# Nanobody mutations along a strand of a Godonkavirus DNA binding protein

A glycine with its backbone open to hydrogen bonding lies in a strand of the target, a DNA binding protein from Godonkavirus. Beside it are a helix bearing an arginine and loops rich in aspartate. The binder is a nanobody of 125 residues. All structures and binding outcomes here are computed predictions, not measurements.

Target sequence: MSDEVEMGTTLPDGTVVKFGTFNDDTGEMNVDVEAFKAACEERDRQVDEFMESPMYKDLIASIEAHKEGGK

Starting nanobody: QVQLQESGGGLVQAGGSLRLSCAASGRTLSINIMGWFRQAPGKEREFVAAINLRDGSTKYVDSVKGRFTISRDNSKNTVYLEMNSLKPEDTAVYYCGASLYMLGISRNPRMYDYWGQGTQVTVSS

Modelled complex:
Amino acid sequence: MSDEVEMGTTLPDGTVVKFGTFNDDTGEMNVDVEAFKAACEERDRQVDEFMESPMYKDLIASIEAHKEGGK
Amino acid sequence: QVQLQESGGGLVQAGGSLRLSCAASGRTLSINIMGWFRQAPGKEREFVAAINLRDGSTKYVDSVKGRFTISRDNSKNTVYLEMNSLKPEDTAVYYCGASLYMLGISRNPRMYDYWGQGTQVTVSS
């Protein structure tokens, strides 16, 4: 328990979704595969929705001006 | 996809200081943890320090506690490793790593999904 690390992802809306554990001492990984898949699908859905938003488009225009020399 | 770029390495005398930077770009919204590992020739990559970008908590390997400080900028796209009281045994290539799937800090390099190309730190006696 003391070296067990929680696995999960943070969605674009800030929600934390937990789907597993990793033990730093033993290297044992326990993943709820269905929870993991669902979390990734929701993350992708929220990313797609966010990328269509006016806020994202304004942000990208600002970032592109900054990194134009790199691509 | 995430790209990491380290900077700030160099040659320094024992007792000196360096500040490493790691800038993240690309799809950075999903990065939970960023950290530093180091690798000396003939050795495995070892954990140095990491920071949880969600809550600001940190973890350090015992040999650097009190000497190294990991921090982040307000945007959470850049992390820093302030290295003080450097010793010859700190000589290594320092790598920045990022994790998308940990909610707490792991010391195990296999739990980090993206890596930079590394920056050399050399501490002369």

Numbering is sequential along each chain, not by an antibody scheme. Each design mutates the running best, initially the starting nanobody, and is compared with it.

## CDR3 and the target strand

Changing Tyr101 to Arg, Leu103 to Ser and Gly104 to Arg gives a much poorer predicted binder. Originally, Tyr101 and Leu103 pair their backbones with target Gly8 and Glu6, and the tyrosine lies against target Phe19, Phe36 and Cys40. The mutant has no reliable pose, perhaps because polar side chains replace this hydrophobic cover.

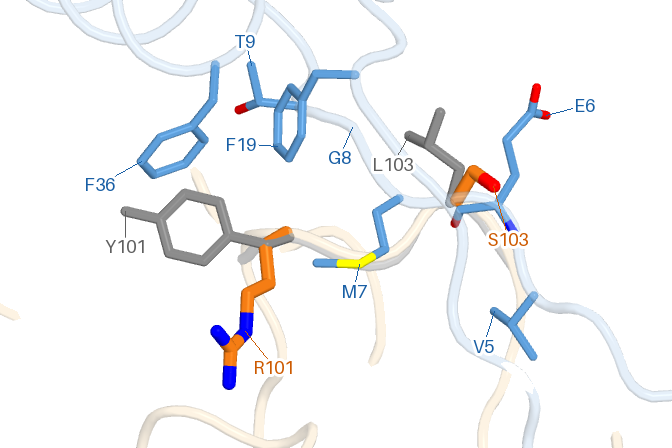
Tyr101 to Arg and Leu103 to Ser, overlaid on the earlier pose near target Glu6, Gly8 and Phe19, with old side chains gray, new ones orange and target residues blue. These views use one predicted model apiece and draw its polar contacts as dashes; a bond that most other predictions lack is treated as absent in the text.

Together, Ser30 to Leu, Leu103 to Ile, Ile105 to Ser and Asn108 to Asp are predicted to be harmful. Leu103 normally covers target Glu6 through Thr9 and Val16, while Asn108 rests on target Phe22. Isoleucine branches closer to the backbone and may fit differently, but without a dependable pose the cause stays open.

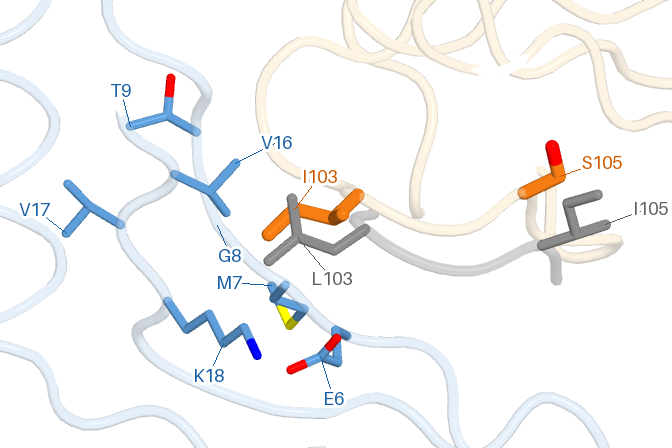
Leu103 to Ile and Ile105 to Ser, near target Glu6, Gly8 and Val16.

Leu103 to Pro alone is predicted to be very harmful. No convincing complex emerges. Proline lacks an amide hydrogen and restricts the backbone, so it probably disrupts pairing with target Glu6.

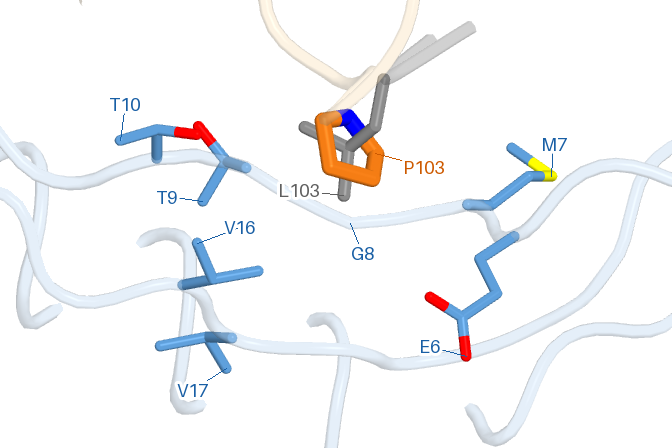
Leu103 to Pro, near target Glu6, Gly8 and Val16.

A far poorer predicted binder results from Tyr101 to Val, Leu103 to Gly, Gly104 to Ala and Arg107 to Leu. The design shrinks the side chains at 101 and 103 and removes the salt bridges from Arg107 to target Asp3, Asp24 and Asp25. Its placement is uncertain, and these losses cannot be separated.

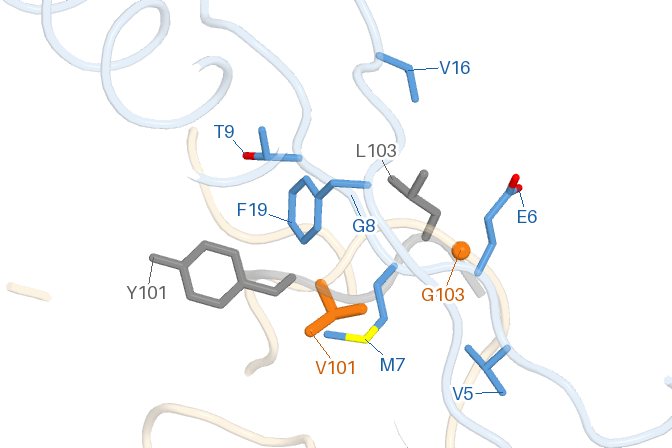
Leu103 to Gly and Tyr101 to Val, overlaid on the earlier pose near target Gly8, Val16 and Phe19.

Met102 to Leu is predicted to be helpful and enters the running best. Methionine rests against target Val5, whereas leucine only grazes Val5 through Gly8. The contacts do not explain the gain.

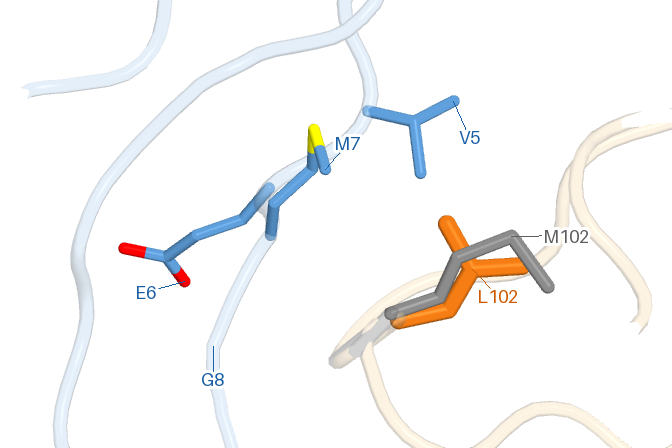
Met102 to Leu, beside target Val5 through Gly8.

With Leu103 to Trp, the nanobody is a much poorer predicted binder. Leucine sits between target Glu6, Thr9, Val16 and Lys18, while the tryptophan design cannot be placed reliably. The indole may be too bulky for this spot.

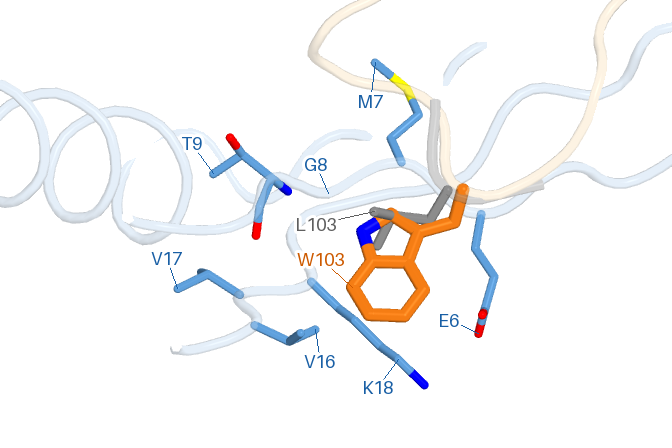
Leu103 to Trp, near target Glu6, Val16 and Lys18.

## The acidic loops and the rim of the site

Arg107 to Lys is predicted to be harmless, though it brings no gain and is not kept. Lysine retains the backbone hydrogen bond and packing with target Asp24 but loses the salt bridges to Asp3 and Asp24. Those bridges appear dispensable, at least while the positive charge remains.

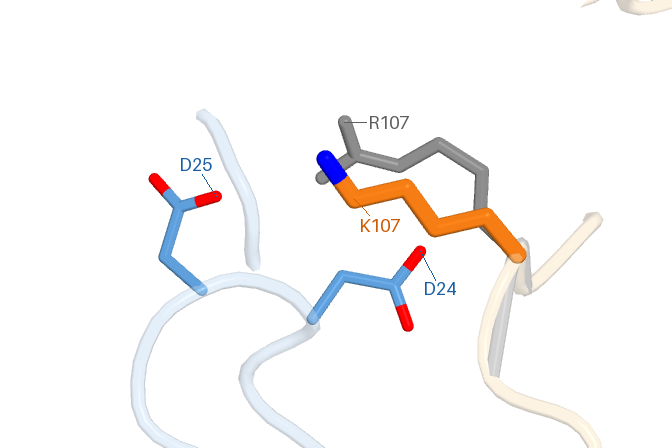
Arg107 to Lys beside target Asp24 and Asp25, with the old binder overlaid on the new pose.

Ser30 to Arg, Leu100 to Thr, Tyr101 to Phe and Asn108 to Gln make a better predicted binder, and all are carried forward. In CDR1, Arg30 lies on target Thr10 and shifts the hydrogen bond from that residue's backbone to Pro12. The Thr100 backbone bonds to target Thr9, and Gln108 reaches the backbone of target Asp24. Phe101 trades target Phe19 and Phe36 for Met7. The added hydrogen bonds may account for the gain, but no mutation is tested separately.

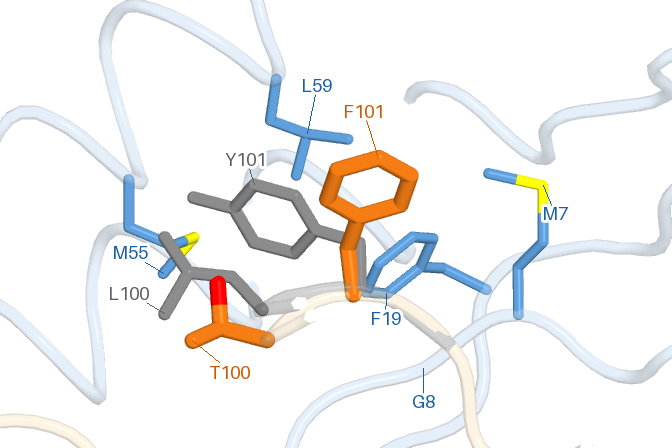
Tyr101 to Phe and Leu100 to Thr near target Met7, Gly8 and Phe19, with the old binder overlaid on the new pose.

In CDR2, Arg54 to Ile is predicted to be neutral and is not adopted. Arginine only skims target Thr10 and Val16, and isoleucine skims Thr10, so little seems to be at stake.

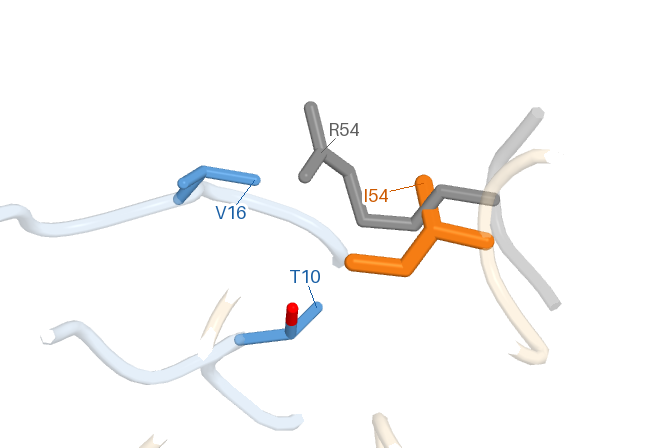
Arg54 to Ile, near target Thr10 and Val16.

The combination of Leu29 to Phe, Leu103 to Ser, Arg107 to Lys and Gln108 to Ser is predicted to be very harmful. Ser103 still pairs with target Glu6 but gives up leucine's packing along the strand and on Val16. The salt bridges at 107 also go, and new contacts from Phe29 to target Leu11 and Pro12 do not compensate. Since Lys107 is tolerated alone, the lost packing is a likelier cause.

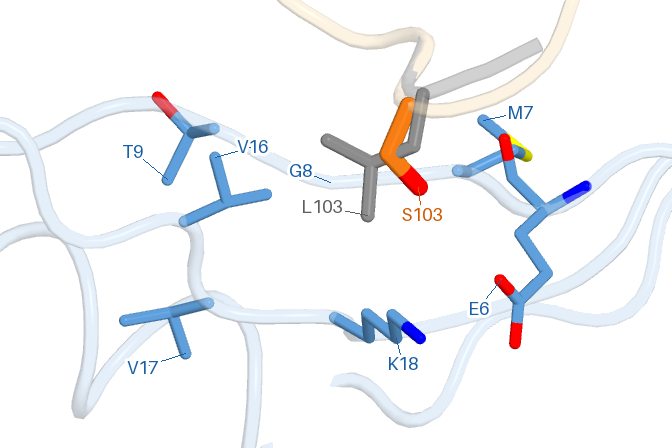
Leu103 to Ser, near target Glu6, Gly8 and Val16.

Mutating Leu29 to Asp and Leu102, Leu103 and Tyr114 to Arg yields a far poorer predicted binder. Leu102 and Leu103 ordinarily pair with target Gly8 and Glu6, while the other sites make little or no contact. No trustworthy pose remains, possibly because adjacent charges are costly to bury against the strand.

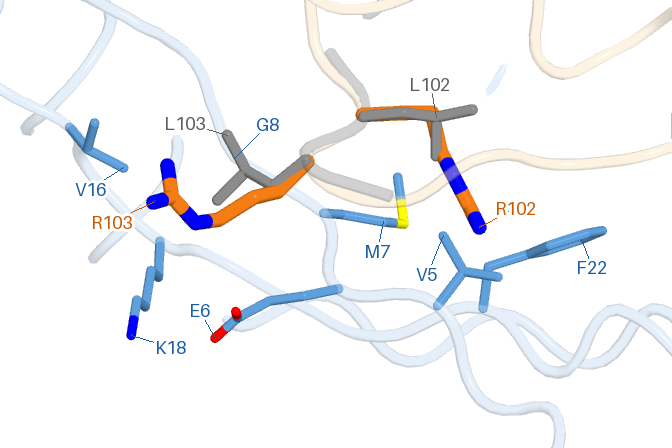
Leu103 to Arg and Leu102 to Arg, overlaid on the earlier pose near target Glu6, Met7 and Val16.

Arg30 to Leu, Arg107 to His, Gln108 to Val and Tyr114 to Ile are collectively predicted to be harmful. Leu30 leaves target Thr10 and Pro12 for Arg43. His107 stays on target Asp24 without salt bridges, and Val108 keeps target Phe22 but cannot hydrogen-bond through its side chain. The cost may be spread over these lost polar contacts.

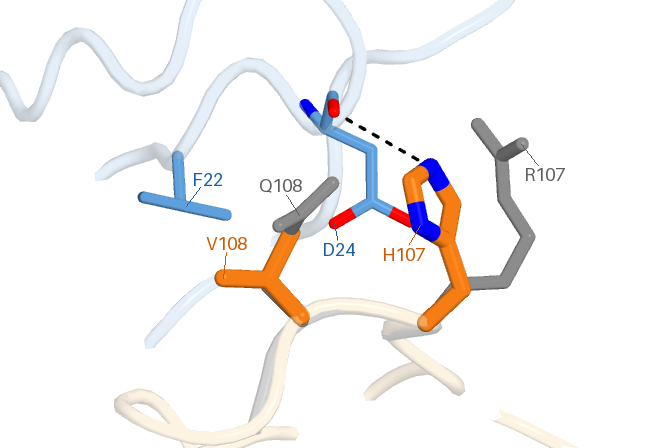
Arg107 to His and Gln108 to Val near target Phe22 and Asp24, with the old binder overlaid on the new pose.

## Between the strand and the helix

Asn32 to Asp, Ser99 to Ala and Phe101 to Trp are predicted to be helpful, and this design becomes the running best. Where phenylalanine rests on target Met7, tryptophan spans Thr9, Phe19 and the helix residues Phe36, Ala39, Cys40 and Arg43. Asp32 keeps the hydrogen bond to target Thr10, and Ala99 makes no lasting contact. The indole filling this largely hydrophobic pocket is the likeliest explanation, although it is not isolated.

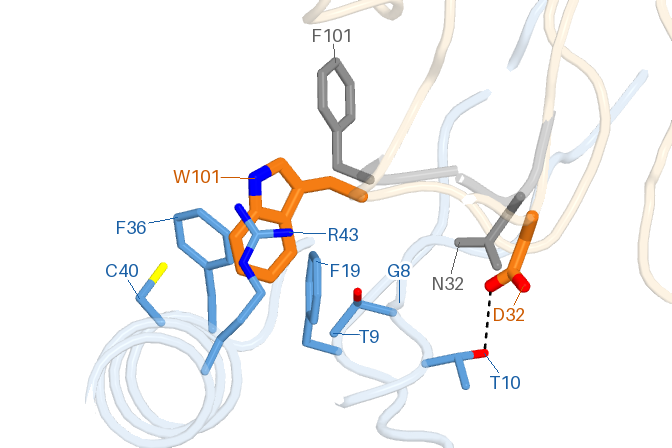
Phe101 to Trp and Asn32 to Asp, near target Thr10, Phe19, Phe36 and Arg43.

Leu103 to Phe is predicted to be harmless, leaving the running best unchanged. The ring keeps leucine's backbone bond to target Glu6 and its packing on Glu6, Gly8, Thr9, Val16 and Lys18. This patch apparently accepts a phenyl ring, though not the larger indole.

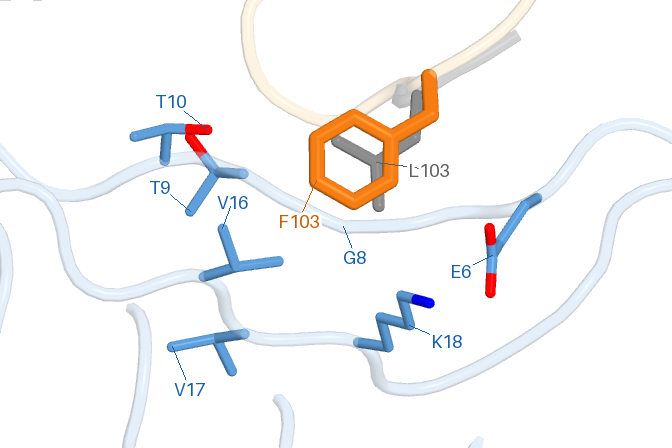
Leu103 to Phe, near target Glu6, Val16 and Lys18.

A design with Thr100 to Arg, Trp101 to Gln and Ile105 to Met is a poorer predicted binder. Gln101 retains target Gly8 and Phe19 but loses the helix. Arg100 puts a like charge beside target Arg43, where threonine offers a hydrogen bond. Either could matter, whereas position 105 remains peripheral.

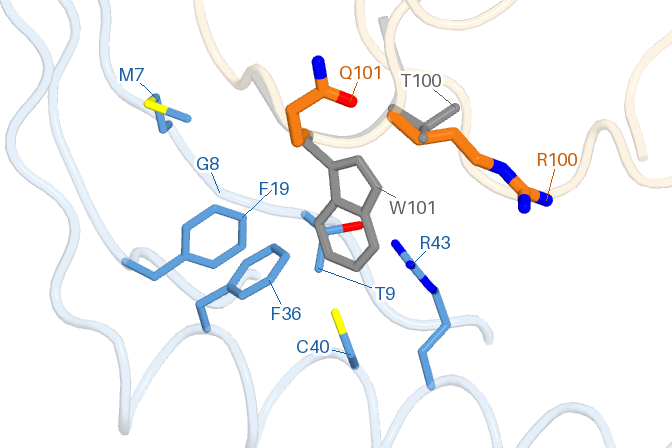
Trp101 to Gln and Thr100 to Arg, near target Phe19, Phe36 and Arg43.

## CDR1 and the flanks of the strand

Arg30 to Ser, Thr100 to Tyr, Ile105 to Leu and Arg110 to Phe are jointly predicted to be harmful. Ser30 loses the packing on target Thr10 and Pro12 and the bond to the Pro12 backbone. Phe110 stays on target Phe22 but drops the bond to the backbone of target Gly27. Tyr100 preserves threonine's hydrogen bonds, so suspicion falls more on the removed arginines.

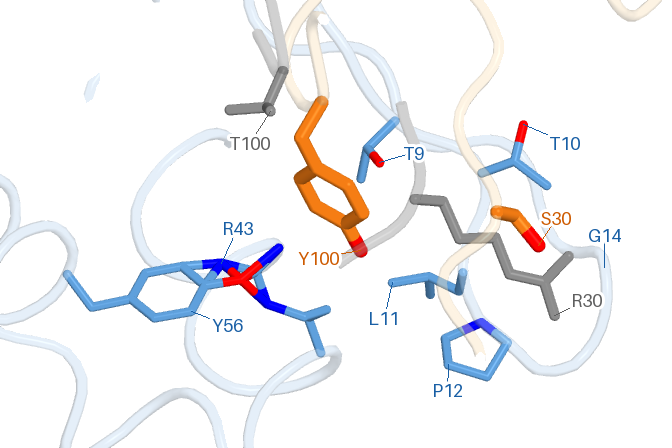
Arg30 to Ser and Thr100 to Tyr, near target Thr10, Pro12 and Arg43.

The nanobody becomes a much poorer predicted binder with Arg30 to Ser, Leu102 to Gln and Arg110 to Gln. Ser30 again lets go of target Pro12. Gln102 still pairs with target Gly8 but no longer covers Met7, and Gln110 loses target Gly27 and most contact with Phe22. Weaker cover over the nonpolar Met7 and Phe22 may explain the steeper fall.

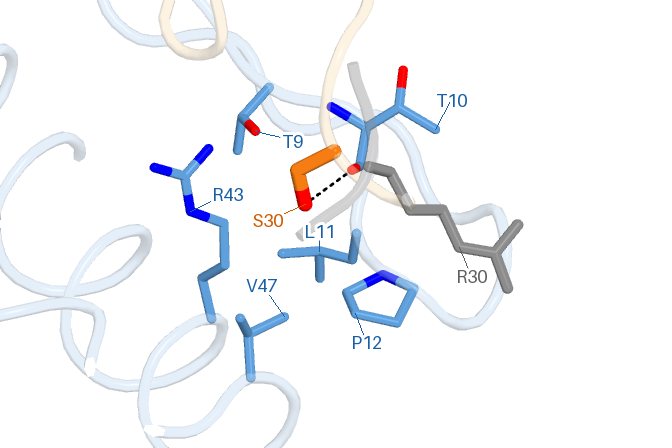
Arg30 to Ser near target Thr10, Pro12 and Arg43, with the old binder overlaid on the new pose.

On its own, Leu103 to Arg is predicted to be very harmful. Arginine keeps the backbone pairing and even adds a salt bridge to target Glu6. However, it loses target Thr9, and binder Arg30 slips off target Thr10 and Pro12. A charge next to target Val16 and Lys18 probably costs more than the bridge returns.

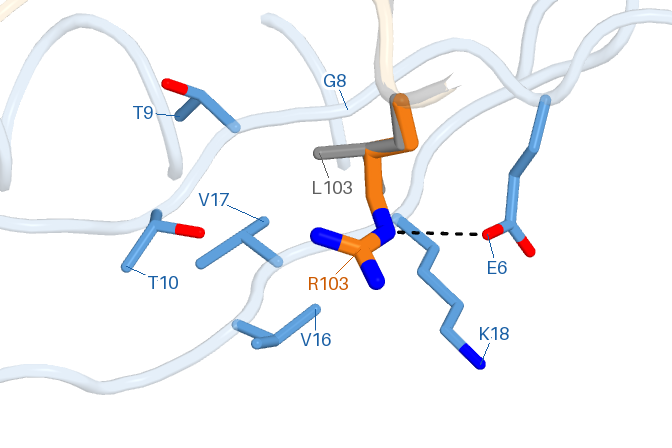
Leu103 to Arg, near target Glu6, Val16 and Lys18.

## The whole interface

The best design overall carries Arg30, Asp32, Ala99, Thr100, Trp101, Leu102 and Gln108. It is a far better predicted binder than the start, with a confidently modelled interface.

Final nanobody: QVQLQESGGGLVQAGGSLRLSCAASGRTLRIDIMGWFRQAPGKEREFVAAINLRDGSTKYVDSVKGRFTISRDNSKNTVYLEMNSLKPEDTAVYYCGAATWLLGISRQPRMYDYWGQGTQVTVSS

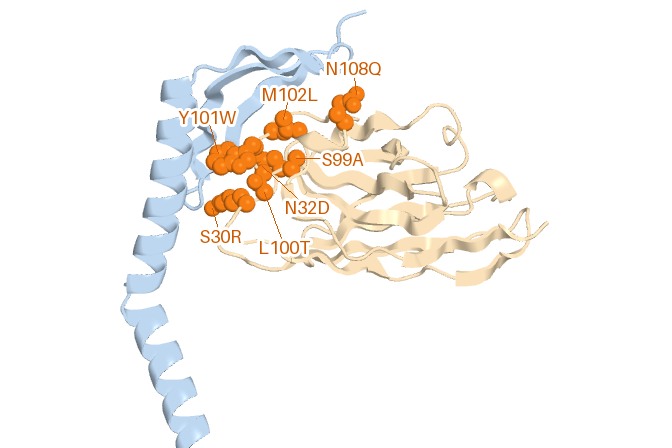
The final complex, with the target pale blue, the binder pale orange and side chains that differ from the start as orange spheres.

The predictions favor a CDR3 whose residues 100 to 103 pair their backbone with target Glu6, Gly8 and Thr9. Position 103 needs a moderately sized hydrophobe, leucine or phenylalanine, against target Val16. Leucine is favored over methionine at 102, and the best design fills the pocket at target Phe19 and Phe36 with Trp101.

At the edges, combined mutations suggest keeping Arg30 at target Pro12, Thr100 beside target Arg43, and Gln108 and Arg110 on target Phe22. Position 107 accepts arginine or lysine near the target aspartates. The clearest mutations to avoid are proline, tryptophan and arginine at 103. Less certainly, the predictions also disfavor small residues there, polar side chains at 101 or 102, and a positive charge at 100.